# A minibinder against a Bacteroides DUF2693 protein

The binder covers a surface of aromatic side chains and arginines, spread over a helix, a loop and neighbouring strands of a DUF2693 domain-containing protein from Bacteroides. Every structure and effect described here is predicted, and none is measured.

Target: MKKTMKNDSCLTVSRRAAIIRQDAEENYGTLLTLGESMRRAYQVEELIDQMRWDNADFCLQRTDGTCLSITGTLTEYEHYFGRPYYENPSNRFLPYYDVHCRKWLTCRVAGIVFGSSVKKN

Starting design: EIVFGSELGSIRENKDMLALMLPQYESMVEKGQSPDLIEQYRRNIIRTRKQLAEAEEREAAARARGEPN

Computed backbone of the complex, before any changes:
Amino acid sequence: MKKTMKNDSCLTVSRRAAIIRQDAEENYGTLLTLGESMRRAYQVEELIDQMRWDNADFCLQRTDGTCLSITGTLTEYEHYFGRPYYENPSNRFLPYYDVHCRKWLTCRVAGIVFGSSVKKN
Amino acid sequence: EIVFGSELGSIRENKDMLALMLPQYESMVEKGQSPDLIEQYRRNIIRTRKQLAEAEEREAAARARGEPN
Repeated sequence: MKKTMKNDSCLTVSRRAAIIRQDAEENYGTLLTLGESMRRAYQVEELIDQMRWDNADFCLQRTDGTCLSITGTLTEYEHYFGRPYYENPSNRFLPYYDVHCRKWLTCRVAGIVFGSSVKKN
Repeated sequence: EIVFGSELGSIRENKDMLALMLPQYESMVEKGQSPDLIEQYRRNIIRTRKQLAEAEEREAAARARGEPN
């Protein structure tokens, strides 16, 4: 059951958006507006929520420009790490279990690619 | 298998990765997680610390070259 969003959750999304905006420019050469970074931050939170209960499919952009298709989940996080998963919006890394590789990996949040293409230049 | 921290080059990225890994490792040990998983994760943490130290060594080498004895 999801809890109702609060002011703290709004600040969490804003912190994640700032990390995404900074890393998109620094590591991927992409300039995002504030609105675009906020949209991605909400999409990341939806992805995390989906992964708490089920597998989720998403794509990761690598630094060489290729995209990897990932099926990831957090359903077994507490079993492996001995604590519930608490997201850290100030940390640029998101842990996940890759179902096909059968490994716990991390990705850069700014490298997650969602449906619509991001404007270029 | 837990594969965190590989191939990070910058000081800042390795510090962010350690900030993620250390509380997880501490909880795994406290809750008695599998010895194999704990050892694998410990190796990942050691690797990340080594990557950080190598970045710091590059800065130290540059300083030593600028101030010869």

The binder's N-terminal loop runs along target residues Lys103 to Thr106. Its first helix crosses the target's Arg92, Phe93, Pro95 and Phe81, and its second meets Tyr80 and Phe81. Each candidate adds one mutation to the working design, the best so far, and is compared with it.

## Aspartate in place of Glu13

The binder's Glu13 lies against target Arg92 and Phe93 and forms a salt bridge with Arg108. With aspartate, predicted binding is much stronger, and this becomes the working design. Asp13 keeps the Phe93 contact and pairs with both arginines. The shorter side chain probably places its charge better, outweighing the nearby negative charge of target Asp23 and some lost contacts at the binder's N-terminus.

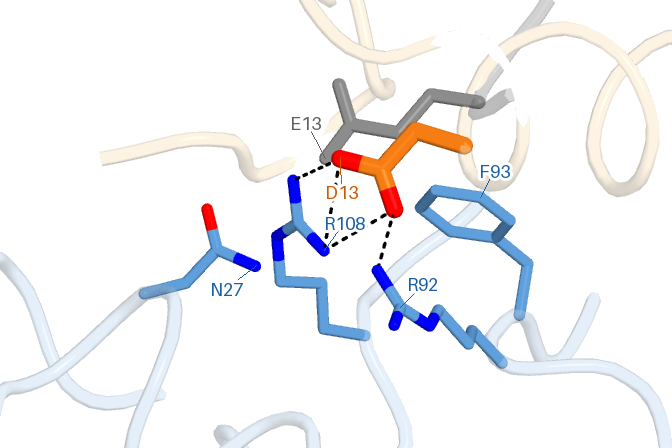
Binder Glu13 (old, gray) and Asp13 (new, orange) with target Arg92, Phe93 and Arg108 (blue). The close-ups each come from a single predicted structure, whose polar contacts are dashed; a bond that most other predictions lack is treated as absent in the text.

## Methionine in place of Asp13

Methionine replaces the aspartate that bridges target Arg92 and Arg108. The mutation is predicted to be very harmful and is dropped. The binder docks differently, with Met13 against target Pro95, presumably because a neutral side chain cannot hold the arginines.

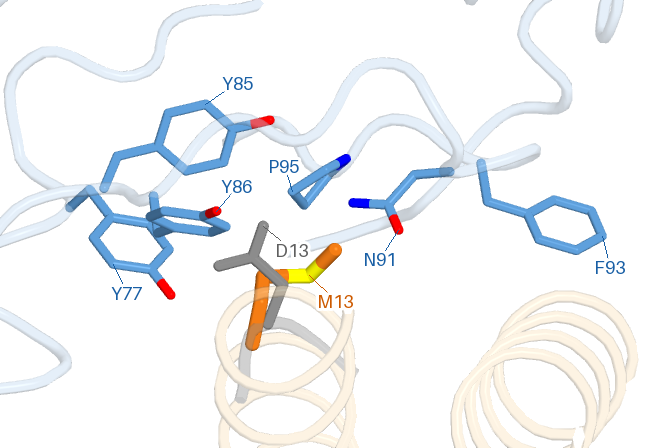
Methionine in place of Asp13 near target Phe93 and Pro95, with the old binder overlaid on the new pose.

## Glutamine in place of Lys31

The binder's Lys31 hydrogen-bonds to the backbone of target His79. Glutamine is predicted to be harmless, but is not adopted. It rests against target Gly82 instead, suggesting that the hydrogen bond contributes little.

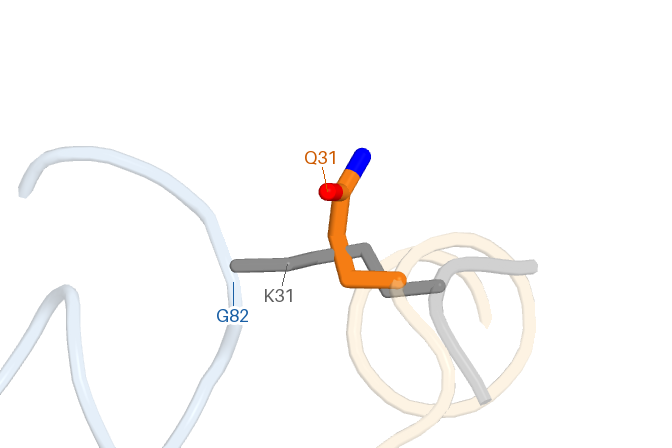
Glutamine in place of Lys31 near target Gly82, with the old binder overlaid on the new pose.

## Valine in place of Met28

This candidate puts valine where the binder's Met28 leans on target Phe81. The modelled interaction gets much weaker, so methionine stays. No reliable binding arrangement emerges. Valine is short, branched and less suited to helices, so it may fail to reach the ring or may unsettle the helix.

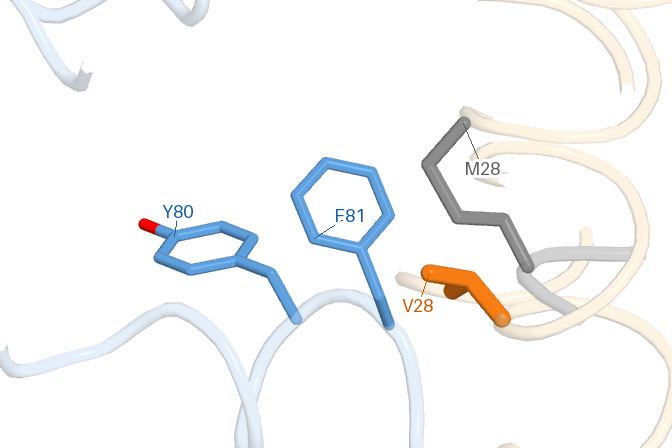
Valine in place of Met28, with target Tyr80 and Phe81.

## Threonine in place of Arg12

The binder's Arg12 hydrogen-bonds to the backbone of target Ser90 and lies against Arg92, despite their shared charge. Threonine leaves predicted binding about the same and is not kept. It still touches Arg92, while the binder shifts and regains N-terminal contacts. Those contacts and reduced repulsion may offset the lost hydrogen bond.

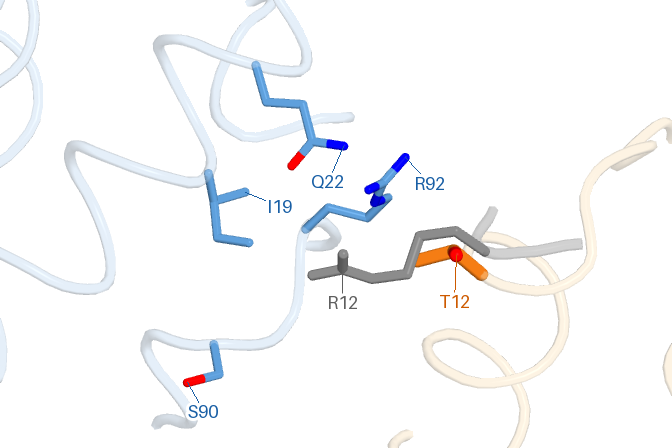
Threonine in place of Arg12, with target Ser90 and Arg92.

## Serine in place of Asp16

The binder's Asp16 touches target Asn91 and Phe93, with backbone-mediated hydrogen bonds to Asn91 and Arg92. Serine is predicted to be harmless, though aspartate stays. The binder settles differently, with Ser16 hydrogen-bonded to target Arg83, so this says little about how serine fits the original site.

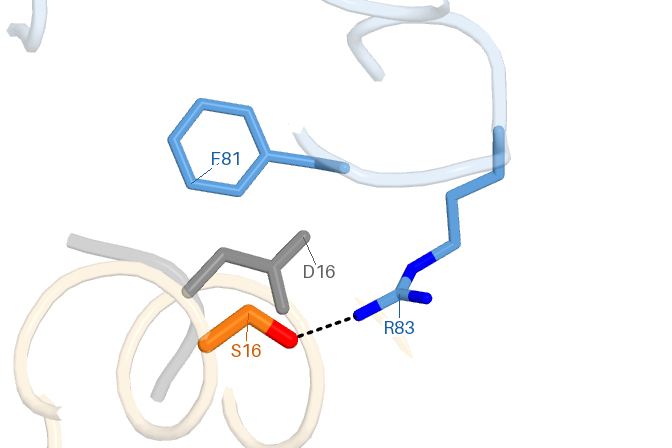
Serine in place of Asp16 near target Phe81 and Arg83, with the old binder overlaid on the new pose.

## Glutamine in place of Leu8

Leu8, in the binder's opening loop, touches target Phe93. With glutamine the modelled interaction is essentially unchanged, and the working design stands. Gln8 finds no lasting partner, but the binder shifts and its Glu1 and Ile2 regain contacts, which may compensate.

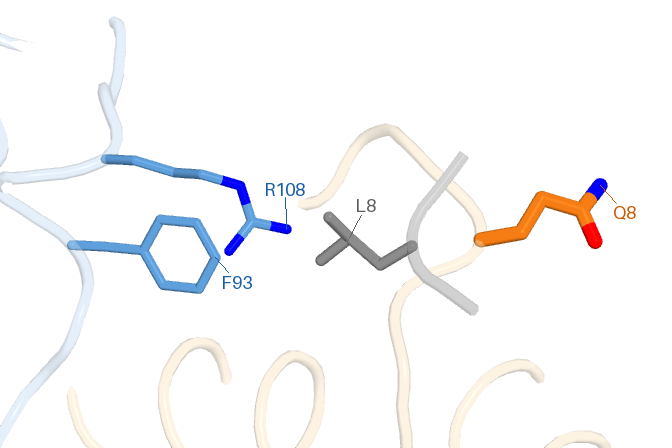
Glutamine in place of Leu8, with target Phe93 and Arg108.

## Asparagine in place of Leu20

Leu20, midway along the binder's first helix, sits on target Pro95. Predicted binding is far weaker with asparagine, which is discarded. The binder can no longer be placed with confidence. A small polar amide is probably a poor cover for the nonpolar proline ring.

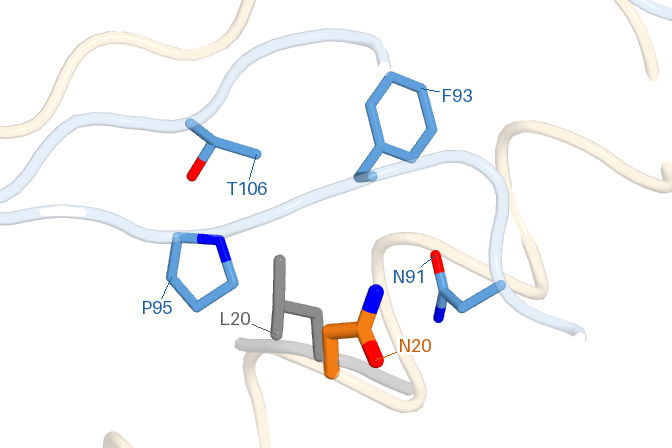
Asparagine in place of Leu20, overlaid on the earlier pose, with target Phe93 and Pro95.

## Alanine in place of Pro23

The binder's Pro23 only grazes target Arg83. Alanine is predicted to be very harmful, so proline remains. Ala23 makes no persistent contact, and the binder shifts. The contacts do not explain so large a loss, although proline may shape the helix in a way that suits this surface.

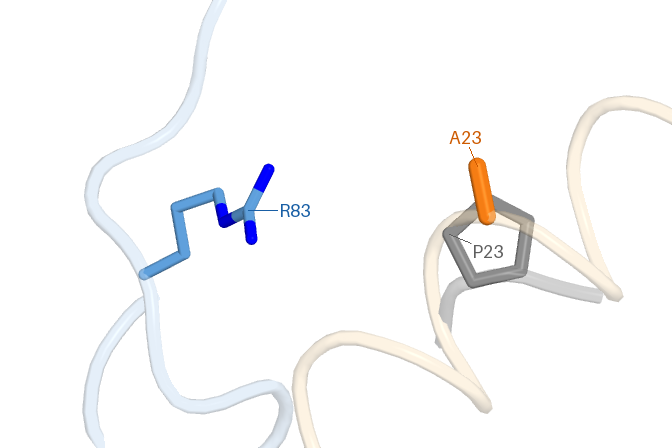
Alanine in place of Pro23, with target Arg83.

## Methionine in place of Asp16

Here methionine replaces the aspartate lying along target residues Asn91 to Phe93. Predicted binding holds level, and the mutation is not kept. In a shifted pose, Met16 lies against that whole stretch and retains the backbone hydrogen bond to Asn91. The binder also gains backbone bonds to target Trp104 and a salt bridge from its Arg12 to target Glu26, plausibly making up for the missing carboxylate.

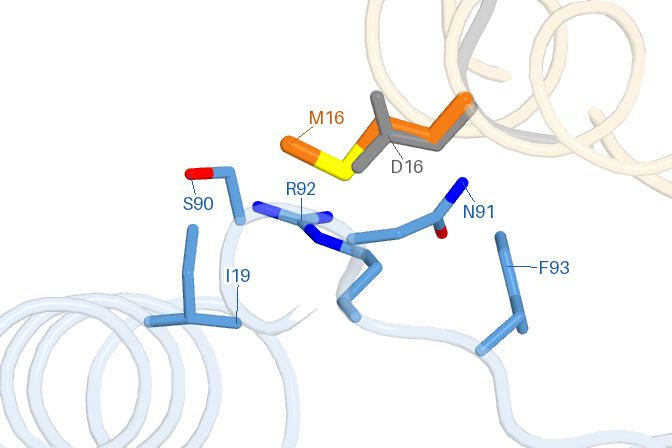
Methionine in place of Asp16, with target Asn91, Arg92 and Phe93.

## Asparagine in place of Lys31

Asparagine replaces the lysine that reaches the backbone of target His79. The modelled interaction stays much the same, and lysine is retained. Asn31 merely brushes target Phe81 and Gly82. As with glutamine, it appears that neither length nor charge matters much here.

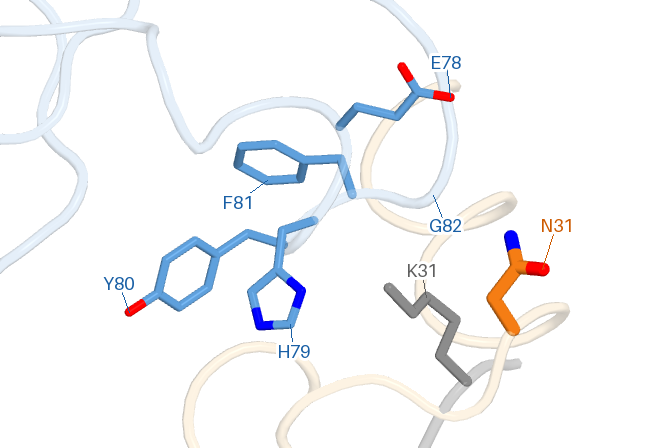
Asparagine in place of Lys31, with target His79, Phe81 and Gly82.

## Asparagine in place of Asp16

This mutation turns the carboxylate beside target Asn91, Arg92 and Phe93 into an amide. Predicted binding is much weaker, and the candidate is set aside. The binder takes another pose, with Asn16 against target Phe81. Lost charge alone cannot be the reason, since serine and methionine are tolerated, and the contacts leave the difference unexplained.

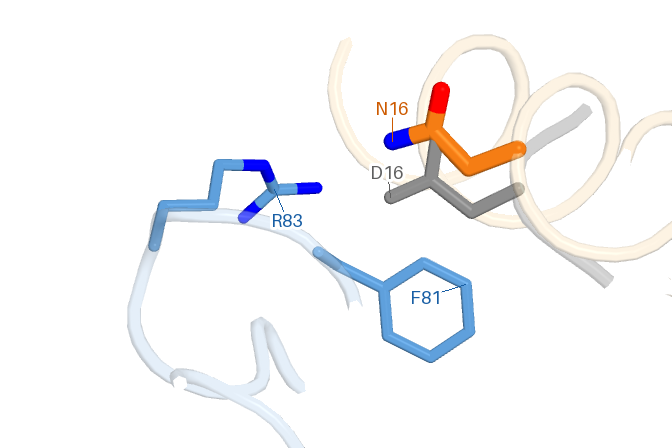
Asparagine in place of Asp16 near target Phe81 and Arg83, with the old binder overlaid on the new pose.

## Leucine in place of Arg12

Leucine replaces the arginine that contacts target Ser90 and Arg92. It is predicted to be very harmful and is not carried forward. There is no dependable pose to interpret. Threonine gives up the same charge and hydrogen bond without penalty, so the cause remains unclear.

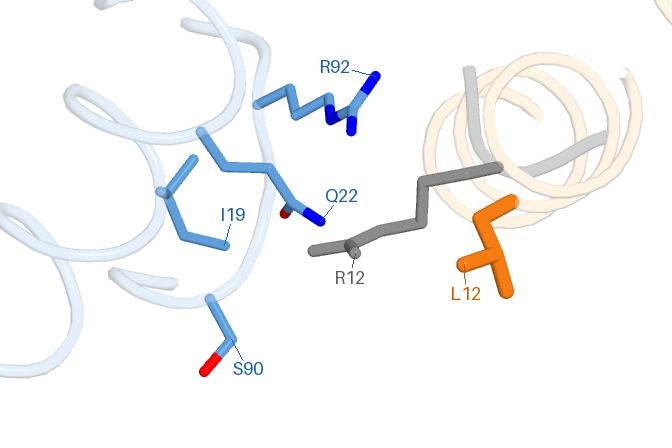
Leucine in place of Arg12, overlaid on the earlier pose, with target Ser90 and Arg92.

## Leucine in place of Gln24

The binder's Gln24 hydrogen-bonds to target Tyr77 and touches Phe81. With leucine the modelled interaction gets stronger, and the mutation joins Asp13 in the working design. Leu24 nestles among target Tyr77, Phe81 and Arg83, while the binder's Lys31 and Ser34 gain hydrogen bonds to the target backbone. This aromatic patch seems to reward nonpolar packing more than the original polar bond.

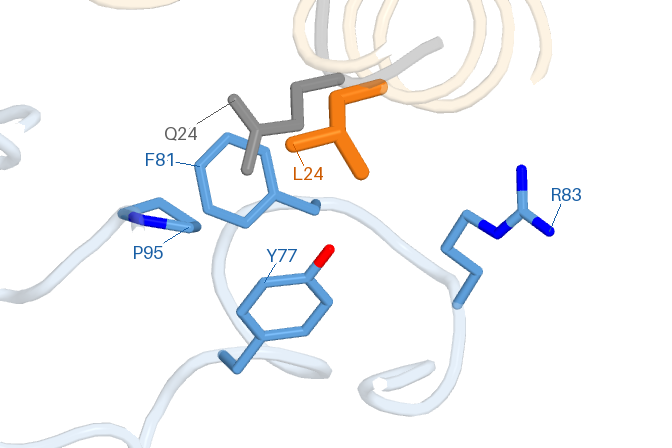
Leucine in place of Gln24, with target Tyr77, Phe81 and Arg83.

## Glutamate in place of Ile46

Ile46, on the binder's second helix, has no regular contact with the target. Glutamate is predicted to be harmless, but is not adopted. It too stays clear of the target, which probably explains the tolerance, although the binder's Phe4 and Arg12 lose some contacts.

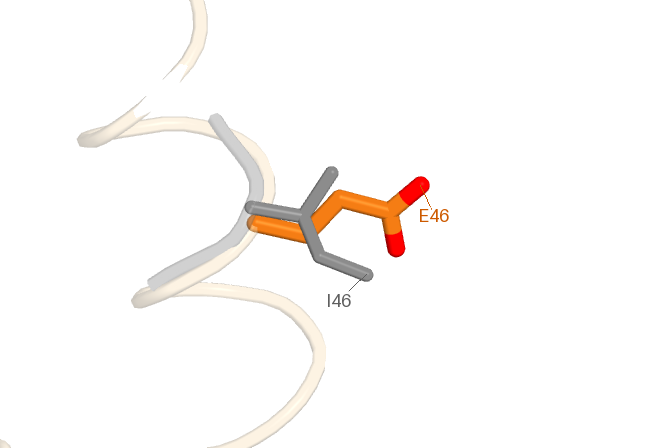
Glutamate in place of Ile46, with no target residue near enough to draw.

## Tryptophan in place of Arg12

A bulky ring now replaces the arginine beside target Ser90 and Arg92. Predicted binding is about equal, so arginine stays. Trp12 keeps the Arg92 contact and extends to target Ile19 and Gln22, and the binder's N-terminus gains contacts. The added packing may balance the lost hydrogen bonding.

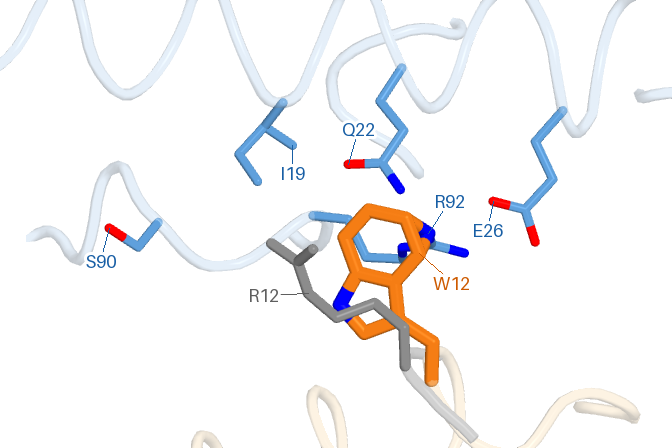
Tryptophan in place of Arg12, with target Ile19, Gln22 and Arg92.

## Lysine in place of Leu20

In the current working design, Leu20 covers both Phe93 and Pro95 of the target. The modelled interaction gets far weaker with lysine, and leucine is retained. As with asparagine, no trustworthy pose results, which suggests that this patch resists burying polar or charged groups.

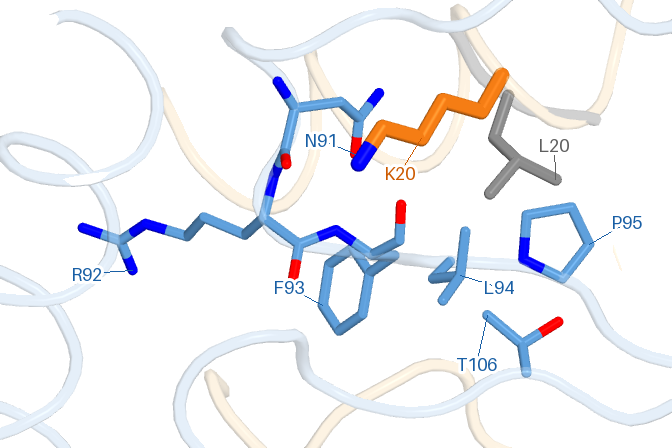
Lysine in place of Leu20, overlaid on the earlier pose, with target Phe93 and Pro95.

## Methionine in place of Tyr41

Tyr41 reaches from the binder's second helix to target Phe81. Methionine is predicted to be helpful and enters the working design. Met41 has no consistent target contact, so direct packing does not explain the gain. The effect may be indirect: the binder's Glu1 now touches target Lys103, and its Ile2 meets target Phe81 and Trp104, though some other contacts are lost.

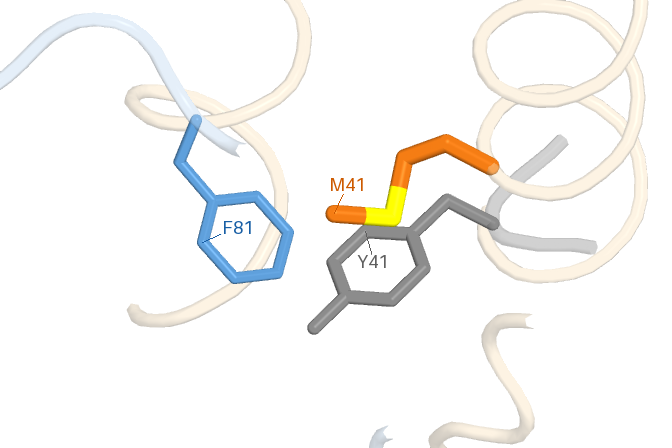
Methionine in place of Tyr41, with target Phe81.

## The resulting design and what the target favors

The best design overall carries aspartate in place of Glu13, leucine in place of Gln24 and methionine in place of Tyr41. Its predicted binding is much stronger than that of the start, and its interface is modelled with confidence.

Final design: EIVFGSELGSIRDNKDMLALMLPLYESMVEKGQSPDLIEQMRRNIIRTRKQLAEAEEREAAARARGEPN

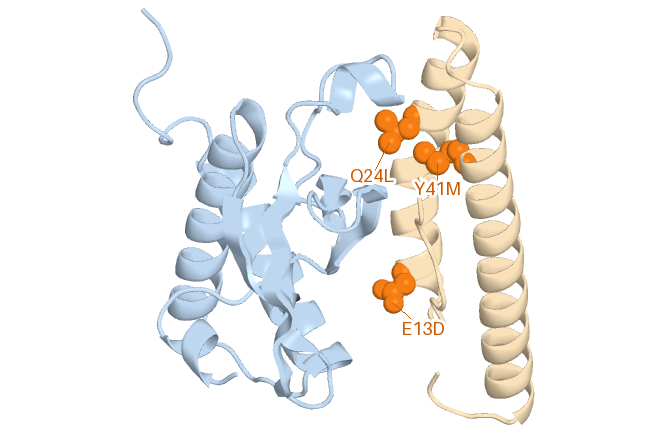
The final complex, with the target pale blue, the binder pale orange and the side chains that differ from the start as orange spheres.

The predictions favor an interface carried by the binder's first helix. They call for a short acidic side chain at position 13 to pair with target Arg92 and Arg108, followed by a nonpolar stripe: leucine at 20 over target Pro95, leucine at 24 against target Tyr77 and Phe81, and methionine at 28 on that same Phe81. They also prefer proline to alanine at 23 and methionine to tyrosine at 41, for reasons direct contacts do not reveal. The N-terminal pairing with target Trp104 is present in the final model, but no mutation tests it directly.

Binder positions 8, 31 and 46 accept the polar replacements tried, while 12 and 16 tolerate some changes without following a simple rule. The changes predicted to cost most, and so to avoid, are methionine for the acid at 13, polar or charged side chains at 20, alanine at 23, valine at 28, leucine at 12 and asparagine at 16.